An arginine on one helix of a Bacillaceae kinase marked the site for this nanobody, and in the starting model the binder surrounded it with both loop and framework residues. All structures and outcomes described here were computed, and none was measured in the laboratory.

Target sequence: MPKKLFKKKTITEKDVAKYSVIGDGSDGIVYQISSKKCVKLFFKEETCKLELRGLKAGKSSLALPKLYEYGDNYIVSEYIEGISLARYLKRGYKIDEALTKKILFVLKEFQRIGFTRWDTDARHVLICEKTGGLKIVDHKRAFGKTRRMPIKLMNDLDKLGGVTDFLTHVKKLNPALYPDWSTYYKEQLQPRNMS

Starting nanobody: QVQLQESGGGLVQAGGSLRLSCAASGSNFRLYDFGWYRQAPGKLRELVAAILPGGSTNYADSVKGRFTISRDNAKNTVYLQMNSLKAEDTAVYYCNAMDAYYDSDEEYWGQGTQVTVSS

Backbone model:
């Protein structure tokens, strides 16, 4: 494919009008360019800059989408053919040991690539349907407040009915993590579920 | 934006079969994941079966071996084949679609189709 898709640092909807919208959210609109690439057109350049910093830090990591091209308000990256962990659980699938192992690998990758936040939302964990591999999206908070426990992920898993399965597998796969994470669940999440 | 229309419900005797259809309008059908849900009077809505864009399926324990979810991307339609029907399968059945792409909160529901199983 040609290296440069856009010749400008800033693009508008006109520049992507020929591509299908495949998602939108609070940060921007995502368009599919090809079977392998998408472009996110960000509403705010500051959000684009924050996301880009995370993708650059993780350029060699399999836990993040490949970065192909960027400007001031857009990022061209790997299109991930899959389903989010949040939707996976909503569709009745369970968190098994193999999936937990992949999640723990991703959190360790965040540490390795220098993120200060070792956490993610369940909706941002993408499961490749063909391979079962994980790719994490939405890295605008990668270098925000220091976080070494996946609080947001556990909150999401609790709402989705998967947190106890997850913690059971964590106890087996990495016992050193289990006491603190189990304590968070028992003190912050379990009382809410009993009410 | 996707609109969903269920059809194929009705009255059937226990042990019988029905095939539900969920016709989807809009683009990108092949990128959506779908679920069939049901709600009996006085009960919470529950997942019955799901199908992912690549064809992977999942079923509630109460329907495994009796129900089959499938999709036809050429016809933009999802099906639920329901065999060996029981009285406890009586419910309104809803089709649900979620945008398959990450970072989307878009979720769509049909109006539902009634299935009544008489003994």
């Amino acid at each position: 494919m040609p290296k440069k898709l856009f010749k400008k640092k800033t693009i508008t909807e006109k520049d992507v009008a020929k591509y299908s919208v495949i998602g939108d959210g609070s940060d921007g609109i995502v368009y599919q360019i090809s079977s392998k690439k998408c472009v996110k057109l960000f509403f705010k350049e500051e959000t684009c800059k924050l996301e880009l910093r995370g993708l650059k830090a993780g350029k060699s990591s399999l836990a993040l989408p490949k970065l192909y091209e960027y400007g001031d308000n857009y990022i061209v990256s790997e299109y991930i053919e899959g389903i989010s962990l949040a939707r996976y659980l909503k569709r009745g699938y369970k968190i098994d040991e193999a999936l937990t192992k992949k999640i723990l690998f991703v959190l360790k990758e965040f540490q390795r690539i220098g993120f200060t936040r070792w956490d993610t939302d369940a909706r941002h964990v993408l499961i490749c349907e063909k391979t079962g591999g994980l790719k994490i999206v939405d890295h605008k908070r990668a270098f925000g407040k220091t976080r070494r426990m996946p609080i947001k992920l556990m909150n999401d898993l609790d709402k989705l009915g998967g947190v106890t399965d997850f913690l059971t597998h964590v106890k087996k796969l990495n016992p050193a993590l289990y006491p603190d994470w189990s304590t968070y669940y028992k003190e912050q999440l379990q009382p809410r579920n009993m009410s | 934006q996707v609109q969903l229309q269920e059809s194929g419900g009705g009255l059937v005797q226990a042990g019988g079969s029905l095939r539900l259809s969920c016709a989807a309008s809009g683009s990108n059908f092949r990128l959506y994941d779908f679920g069939w849900y049901r709600q009996a009077p006085g009960k919470l809505r529950e997942l019955v079966a799901a199908i992912l864009p690549g064809g992977s399926t999942n079923y509630a324990d109460s329907v495994k071996g009796r129900f089959t979810i499938s999709r036809d991307n050429a016809k933009n339609t999802v099906y639920l084949q329901m065999n060996s029907l029981k009285a406890e399968d009586t419910a309104v059945y809803y089709c649900n679609a979620m945008d398959a792409y990450y970072d989307s909160d878009e979720e769509y529901w049909g109006q539902g189709t009634q299935v009544t199983v008489s003994s």

Numbering runs sequentially along each chain, with no antibody scheme applied. The arginine was target R91, met by binder D33, Y37, L47, A50, N58, N96 and M98. Binder CDR1 reached target V21 and I22, CDR2 lay against I83, Y93 and E129, and CDR3 ran past R87. Each step was built on the working design, the best one up to that point.

## Step 1: L31D + S104F

L31D + S104F was predicted to render the binder less potent than the starting design. In CDR1, L31 had packed on target I22, whereas D31 hydrogen-bonded to Y79. In CDR3, S104 had no steady partner, while F104 lay on target G23 and D24 and bonded through its backbone to R87.

Elsewhere, binder D33 lost its salt bridge to R87, and G55 and S56 lost their backbone bonds to target E129. These losses may have outweighed the gains. Neither change was kept.

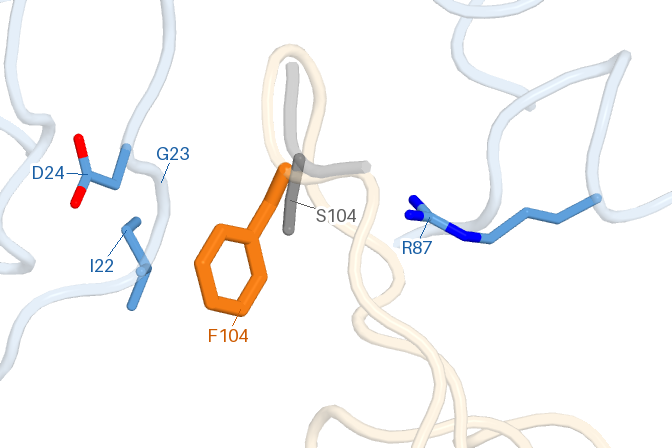
S104F near target G23, D24 and R87, with the old side chain gray, the new one orange and target residues blue. Throughout, dashed lines are the polar contacts of just the one model drawn; the text counts only contacts that most of the models share.

## Step 2: G54L + Y101L

The predicted grip of the G54L + Y101L variant tightened. G54 in CDR2 had offered only a backbone hydrogen bond to target E129. L54 kept it and also packed on E81, E129 and K130, whose charged side chains have nonpolar stems that a leucine can cover.

In CDR3, Y101 had rested on target I22 and V30 with a backbone bond to R87, while L101 rested on I22 and G23. Binder S56 gained a hydrogen bond to E129, and Y102 one to the I80 backbone. Neither change was tested alone, and both entered the working design.

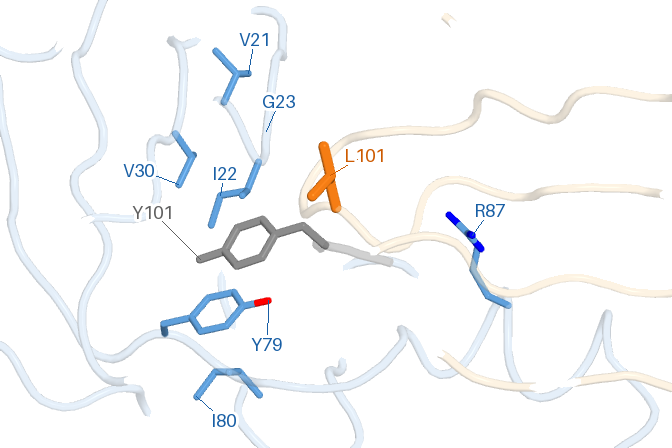
Y101L among target I22, G23, V30 and R87.

## Step 3: N58G + D105Y

N58G + D105Y hurt predicted binding badly. N58 in CDR2 had hydrogen-bonded to the backbone of target R91 and G92 and packed on Y93, while D105 in CDR3 had formed a salt bridge with R123. Glycine has no side chain for those bonds, and tyrosine has no charge. The variant could not be placed reliably on the target, and both changes were dropped.

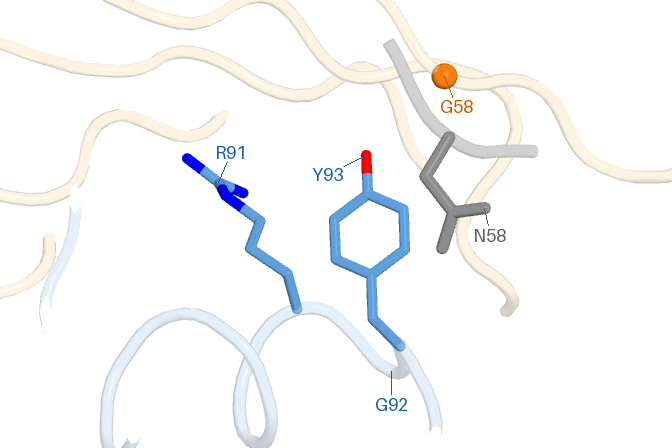
N58G beside target R91, G92 and Y93.

## Step 4: D99N + S104T

Under D99N + S104T, the predicted affinity moved upward. In CDR3, D99 had made a backbone hydrogen bond to target R87, whereas N99 only grazed I22 and R87. T104 made a backbone bond to R87 where S104 had had no lasting contact. Binder D33 lost its salt bridge with R87 but gained packing on R91.

These exchanges did not clearly explain the gain. Both changes were carried forward.

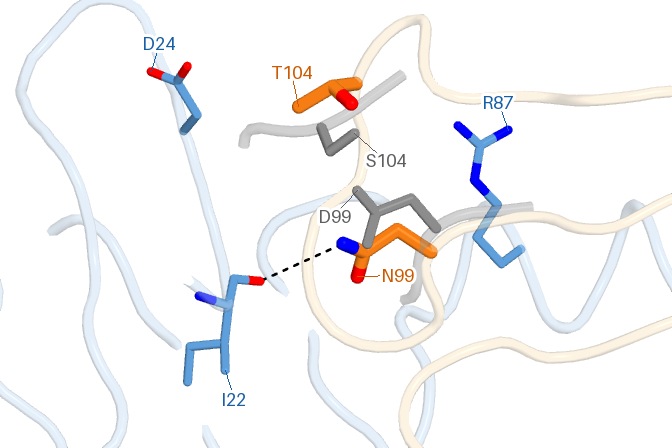
D99N and S104T near target I22, D24 and R87.

## Step 5: L54H + D103E

Against the working design, the L54H + D103E variant lost heavily on predicted affinity. H54 kept the leucine's contacts with target E81 and E129 but missed K130, and binder S56 lost a hydrogen bond to E129. In CDR3, D103 had only brushed target R123, while the longer E103 came close to D27 and D138. Repulsion between these acids was a plausible cause, though the histidine may have contributed. The pair was discarded.

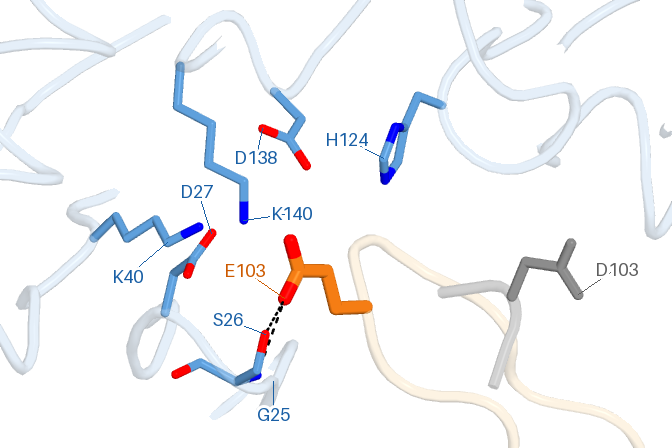
D103E near target D27 and D138, with the old binder laid onto the new pose.

## Step 6: L52D

L52D was expected to leave the binder far less potent than the working design. L52 in CDR2 had packed on target I83, Y93 and E129, and with aspartate there the model found no dependable binding position. The change probably removed nonpolar packing while putting a negative charge beside E129. Leucine stayed.

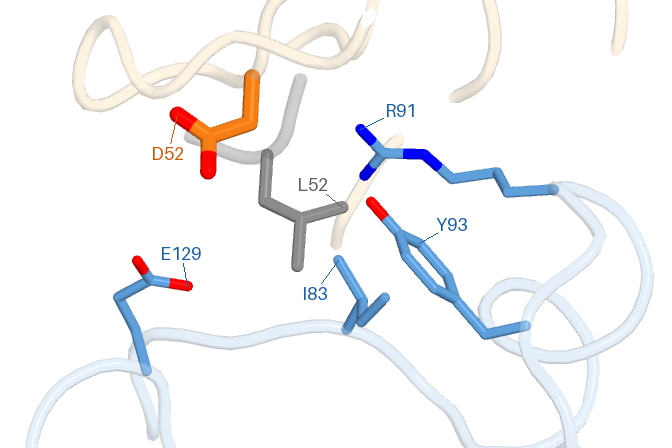
L52D among target I83, R91, Y93 and E129.

## Step 7: Y102Q

The modelled grip of the Y102Q variant loosened. Y102 in CDR3 had only skimmed target I22, G23 and D24, and Q102 was similarly light on G23, D24 and R87. However, the neighboring binder residue L101 lost its packing on target L126. The ring may therefore have helped to position the loop, and it was retained.

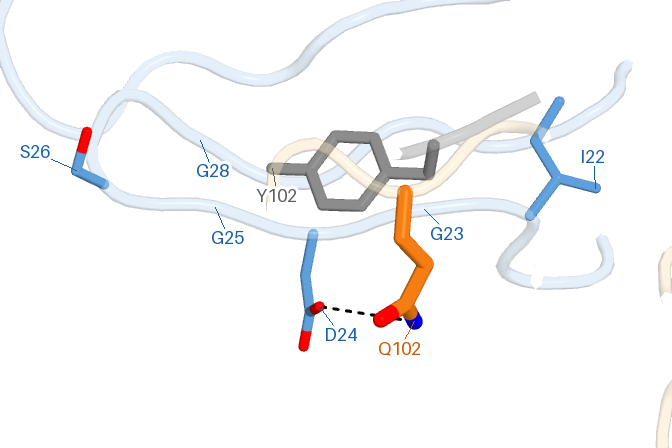
Y102Q beside target I22, G23 and D24.

## Step 8: N58V

N58V did great harm to predicted binding. Valine is close to asparagine in size, but its side chain cannot hydrogen-bond to the backbone of target R91 and G92, and no reliable complex emerged. This single change showed that replacing N58 was enough to upset the model, probably through the loss of its amide. N58 remained.

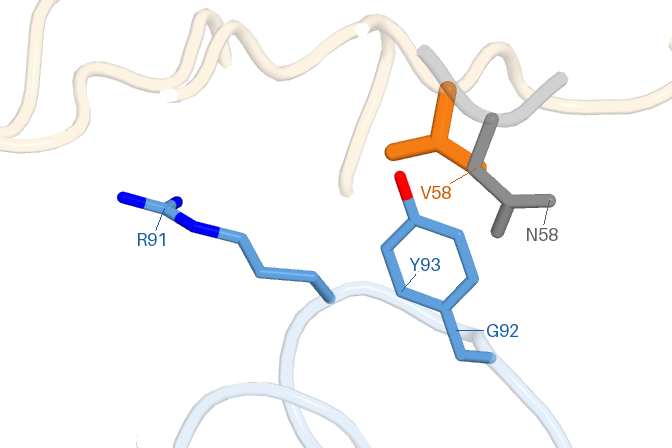
N58V next to target R91, G92 and Y93.

## Step 9: A50L

Under A50L, the computed affinity fell steeply. A50 in CDR2 had packed directly on target R91, while the leucine variant yielded no trustworthy placement. Both residues are nonpolar, so the likely problem was too much bulk in the crowded space around the arginine. Alanine was kept.

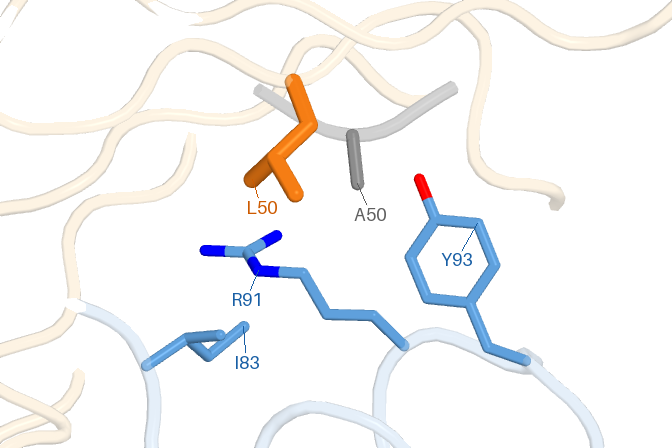
A50L near target I83, R91 and Y93.

## Step 10: P53G + L54F

The P53G + L54F variant trailed the working design widely in predicted affinity. P53 in CDR2 had lightly touched target G82 and E129, and G53 made no steady contact. F54 packed on G82, I83 and E129, giving up the leucine's hold on E81 and K130 and its backbone bond to E129.

Binder L52 and G55 also lost contacts with E129, and D33 came off I83. A more flexible backbone, a bulkier side chain or both may have unsettled the loop. Neither change was adopted.

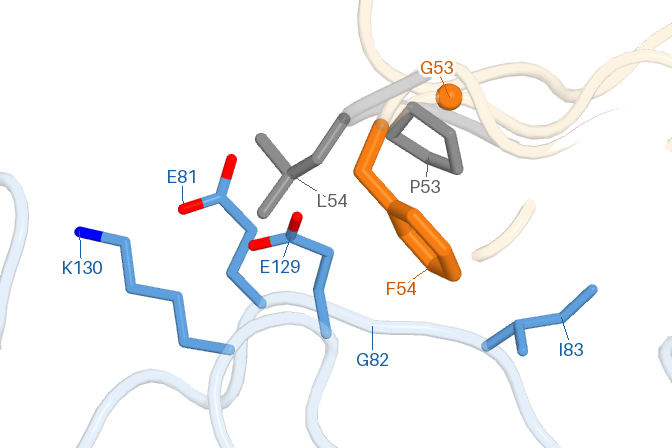
P53G and L54F beside target E81, G82, I83, E129 and K130.

## Step 11: M98Q

M98Q was predicted to make the binder more potent than the working design. M98 in CDR3 had packed on target R87, K90 and R91, while Q98 packed on R87 alone. Binder D33 regained its salt bridge with R87, and E107 formed one too. A polar glutamine may have suited this basic surface by letting the acids reach the arginine. The change joined the working design.

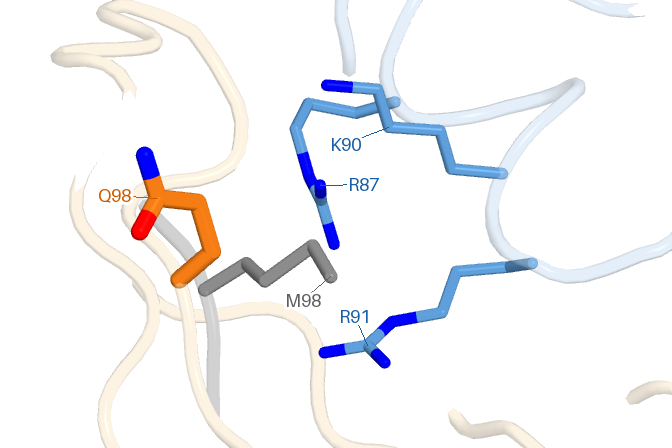
M98Q against target R87, K90 and R91.

## Step 12: N28Q

The computed grip of the N28Q variant slackened. Q28 in CDR1 preserved the asparagine's hydrogen bond to the backbone of target V21. Farther away, binder D33 and E107 lost their salt bridges with target R87, while D103 gained one and Q98 gained a hydrogen bond to it. The longer side chain may have nudged the binder into a less favorable arrangement there. N28 stayed.

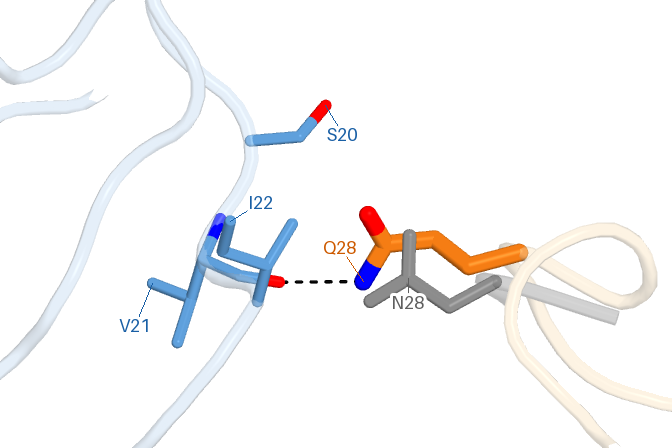
N28Q beside target S20, V21 and I22.

## Step 13: G55K + T57N

G55K + T57N sharply reduced predicted binding. In CDR2, G55 and T57 had made backbone hydrogen bonds to target E129 and Y93, respectively. K55 instead packed on Y88 and Y93, and N57 hardly reached Y93. The binder shifted on the target, with L52 leaving E129 and L54 leaving E81. The loop possibly needed glycine's backbone freedom, but the two changes were not separated. Both were dropped.

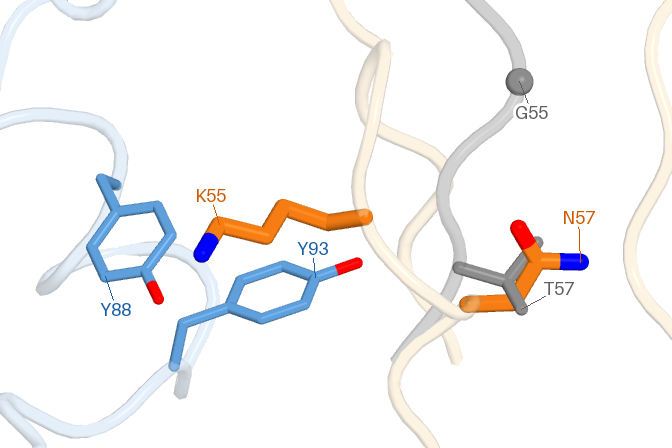
G55K and T57N near target Y88 and Y93, with the old binder laid onto the new pose.

## Step 14: L52F + P53S

Under L52F + P53S, the expected affinity moved far downward. L52 had sat against target I83, Y93 and E129, with P53 just touching G82 and E129, but the variant had no convincing bound position. Phenylalanine may have been too large for that space, or serine may have loosened the loop. The working design was unchanged.

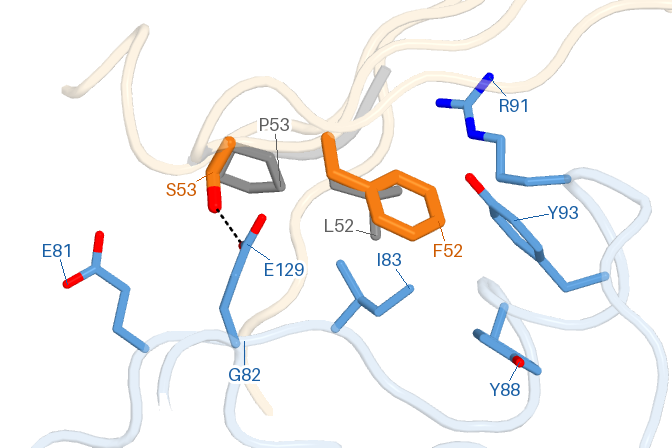
L52F and P53S among target G82, I83, Y93 and E129.

## Step 15: A100L + L101Y

Against the working design, the A100L + L101Y variant lost on predicted affinity. By now, A100 in CDR3 packed on target I83 and shared a backbone hydrogen bond with S84, while L101 lay on G82, I83 and L126.

In the variant, L100 took over that patch without the S84 bond. Y101 moved to target I22, V30 and Y79 and bonded to the I80 backbone, while binder Y102 came off I22 and V30. The larger residues seemed to displace their neighbors along the surface, and neither was kept.

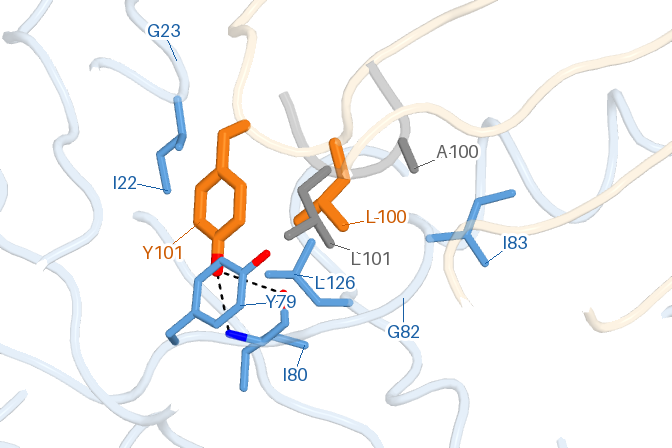
A100L and L101Y near target I22, Y79, G82, I83 and L126.

## Step 16: N58I + L101V

N58I + L101V was predicted to render the binder much less potent, and its placement on the target was uncertain. Isoleucine could not reproduce the bonds from N58 to the backbone of target R91 and G92, and valine offered less reach than L101 had across G82, I83 and L126. Given step 8, the loss of N58 could have sufficed, so little was learned about the valine. Both were set aside.

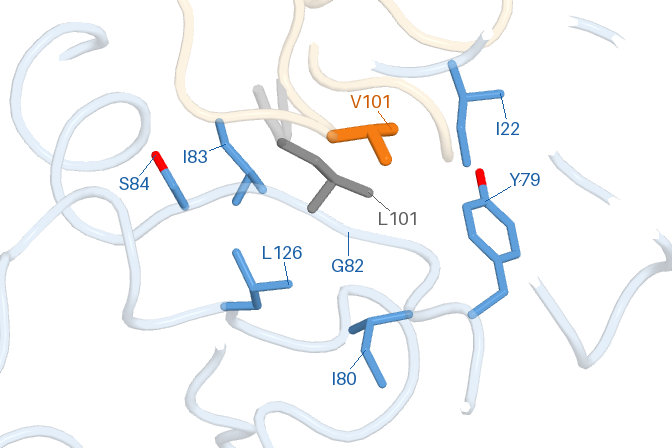
L101V near target G82, I83 and L126, with the variant laid onto the earlier design's pose.

## Step 17: N28L

The predicted grip of the N28L variant loosened greatly. L28 could not make the asparagine's hydrogen bond to the backbone of target V21 and only grazed S20 and V21. Binder D33 and E107 again lost their bridges to target R87, and D103 approached the like-charged D138. Glutamine had kept the V21 bond at a smaller cost, which suggested that both the amide and its reach mattered. N28 was retained.

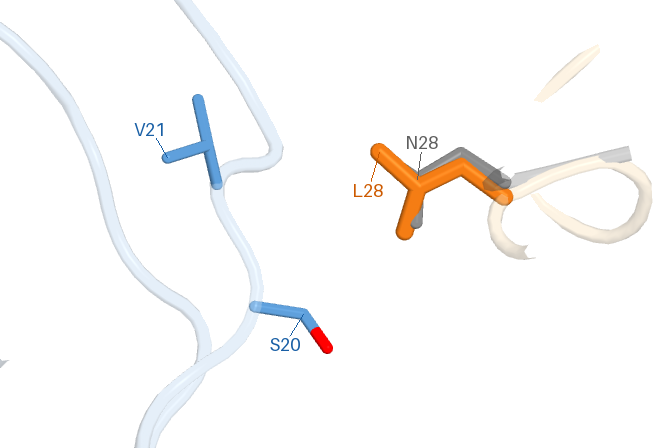
N28L next to target S20 and V21.

## Step 18: Q98M + L101R

Q98M + L101R was very damaging to modelled binding. M98 packed on target R87, K90 and R91, where Q98 had touched only R87. R101 packed on I22 and abandoned the leucine's patch on G82, I83 and L126, while binder Y102 lost I22 and G23. The pair reversed the favorable change of step 11 and replaced a nonpolar contact with a charged residue, so both probably contributed. Neither was kept.

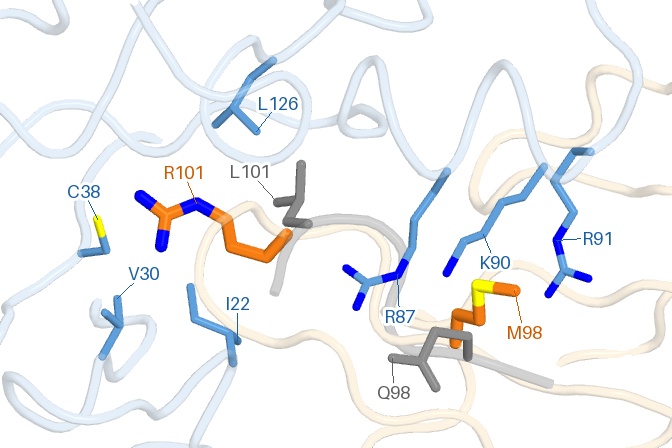
Q98M and L101R among target I22, R87, K90, R91 and L126.

## The resulting design

The best design was the one from step 11, carrying G54L + M98Q + D99N + Y101L + S104T. It was predicted to bind far better than the start, with a confidently modelled interface.

Final sequence: QVQLQESGGGLVQAGGSLRLSCAASGSNFRLYDFGWYRQAPGKLRELVAAILPLGSTNYADSVKGRFTISRDNAKNTVYLQMNSLKAEDTAVYYCNAQNALYDTDEEYWGQGTQVTVSS

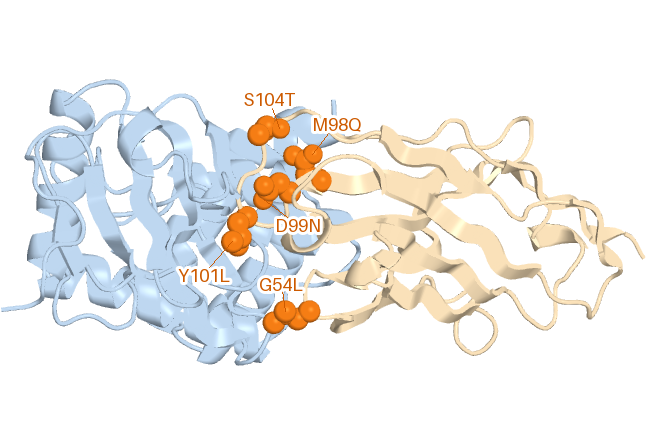
The whole final complex, with the target pale blue, the binder pale orange and side chains that differ from the start as orange spheres.

Around target R91, the predictions favored a close fit: acidic D33, hydrogen-bonding Y37 and N96, a small alanine at binder position 50 and an asparagine at 58 to bond with the target backbone. Another short amide, binder N28, best suited the backbone of V21. Near target R87, glutamine was preferred to methionine at binder position 98, with D33 and E107 supplying salt bridges.

Leucine was favored at binder position 52, against target I83 and Y93, and the best design also used it at 54, over E81, E129 and K130. In CDR3, small A100, aliphatic L101 and aromatic Y102 covered the surface from target I83 and L126 to I22 and V30.

The predictions argued against bulk at binder position 50, an acid at 52 and nonpolar replacements for N28 or N58. With less certainty, because the changes came in pairs, they also disfavored replacing P53 or G55, rings at 52 or 54, arginine at 101 and a longer acid at 103 near target D27 and D138.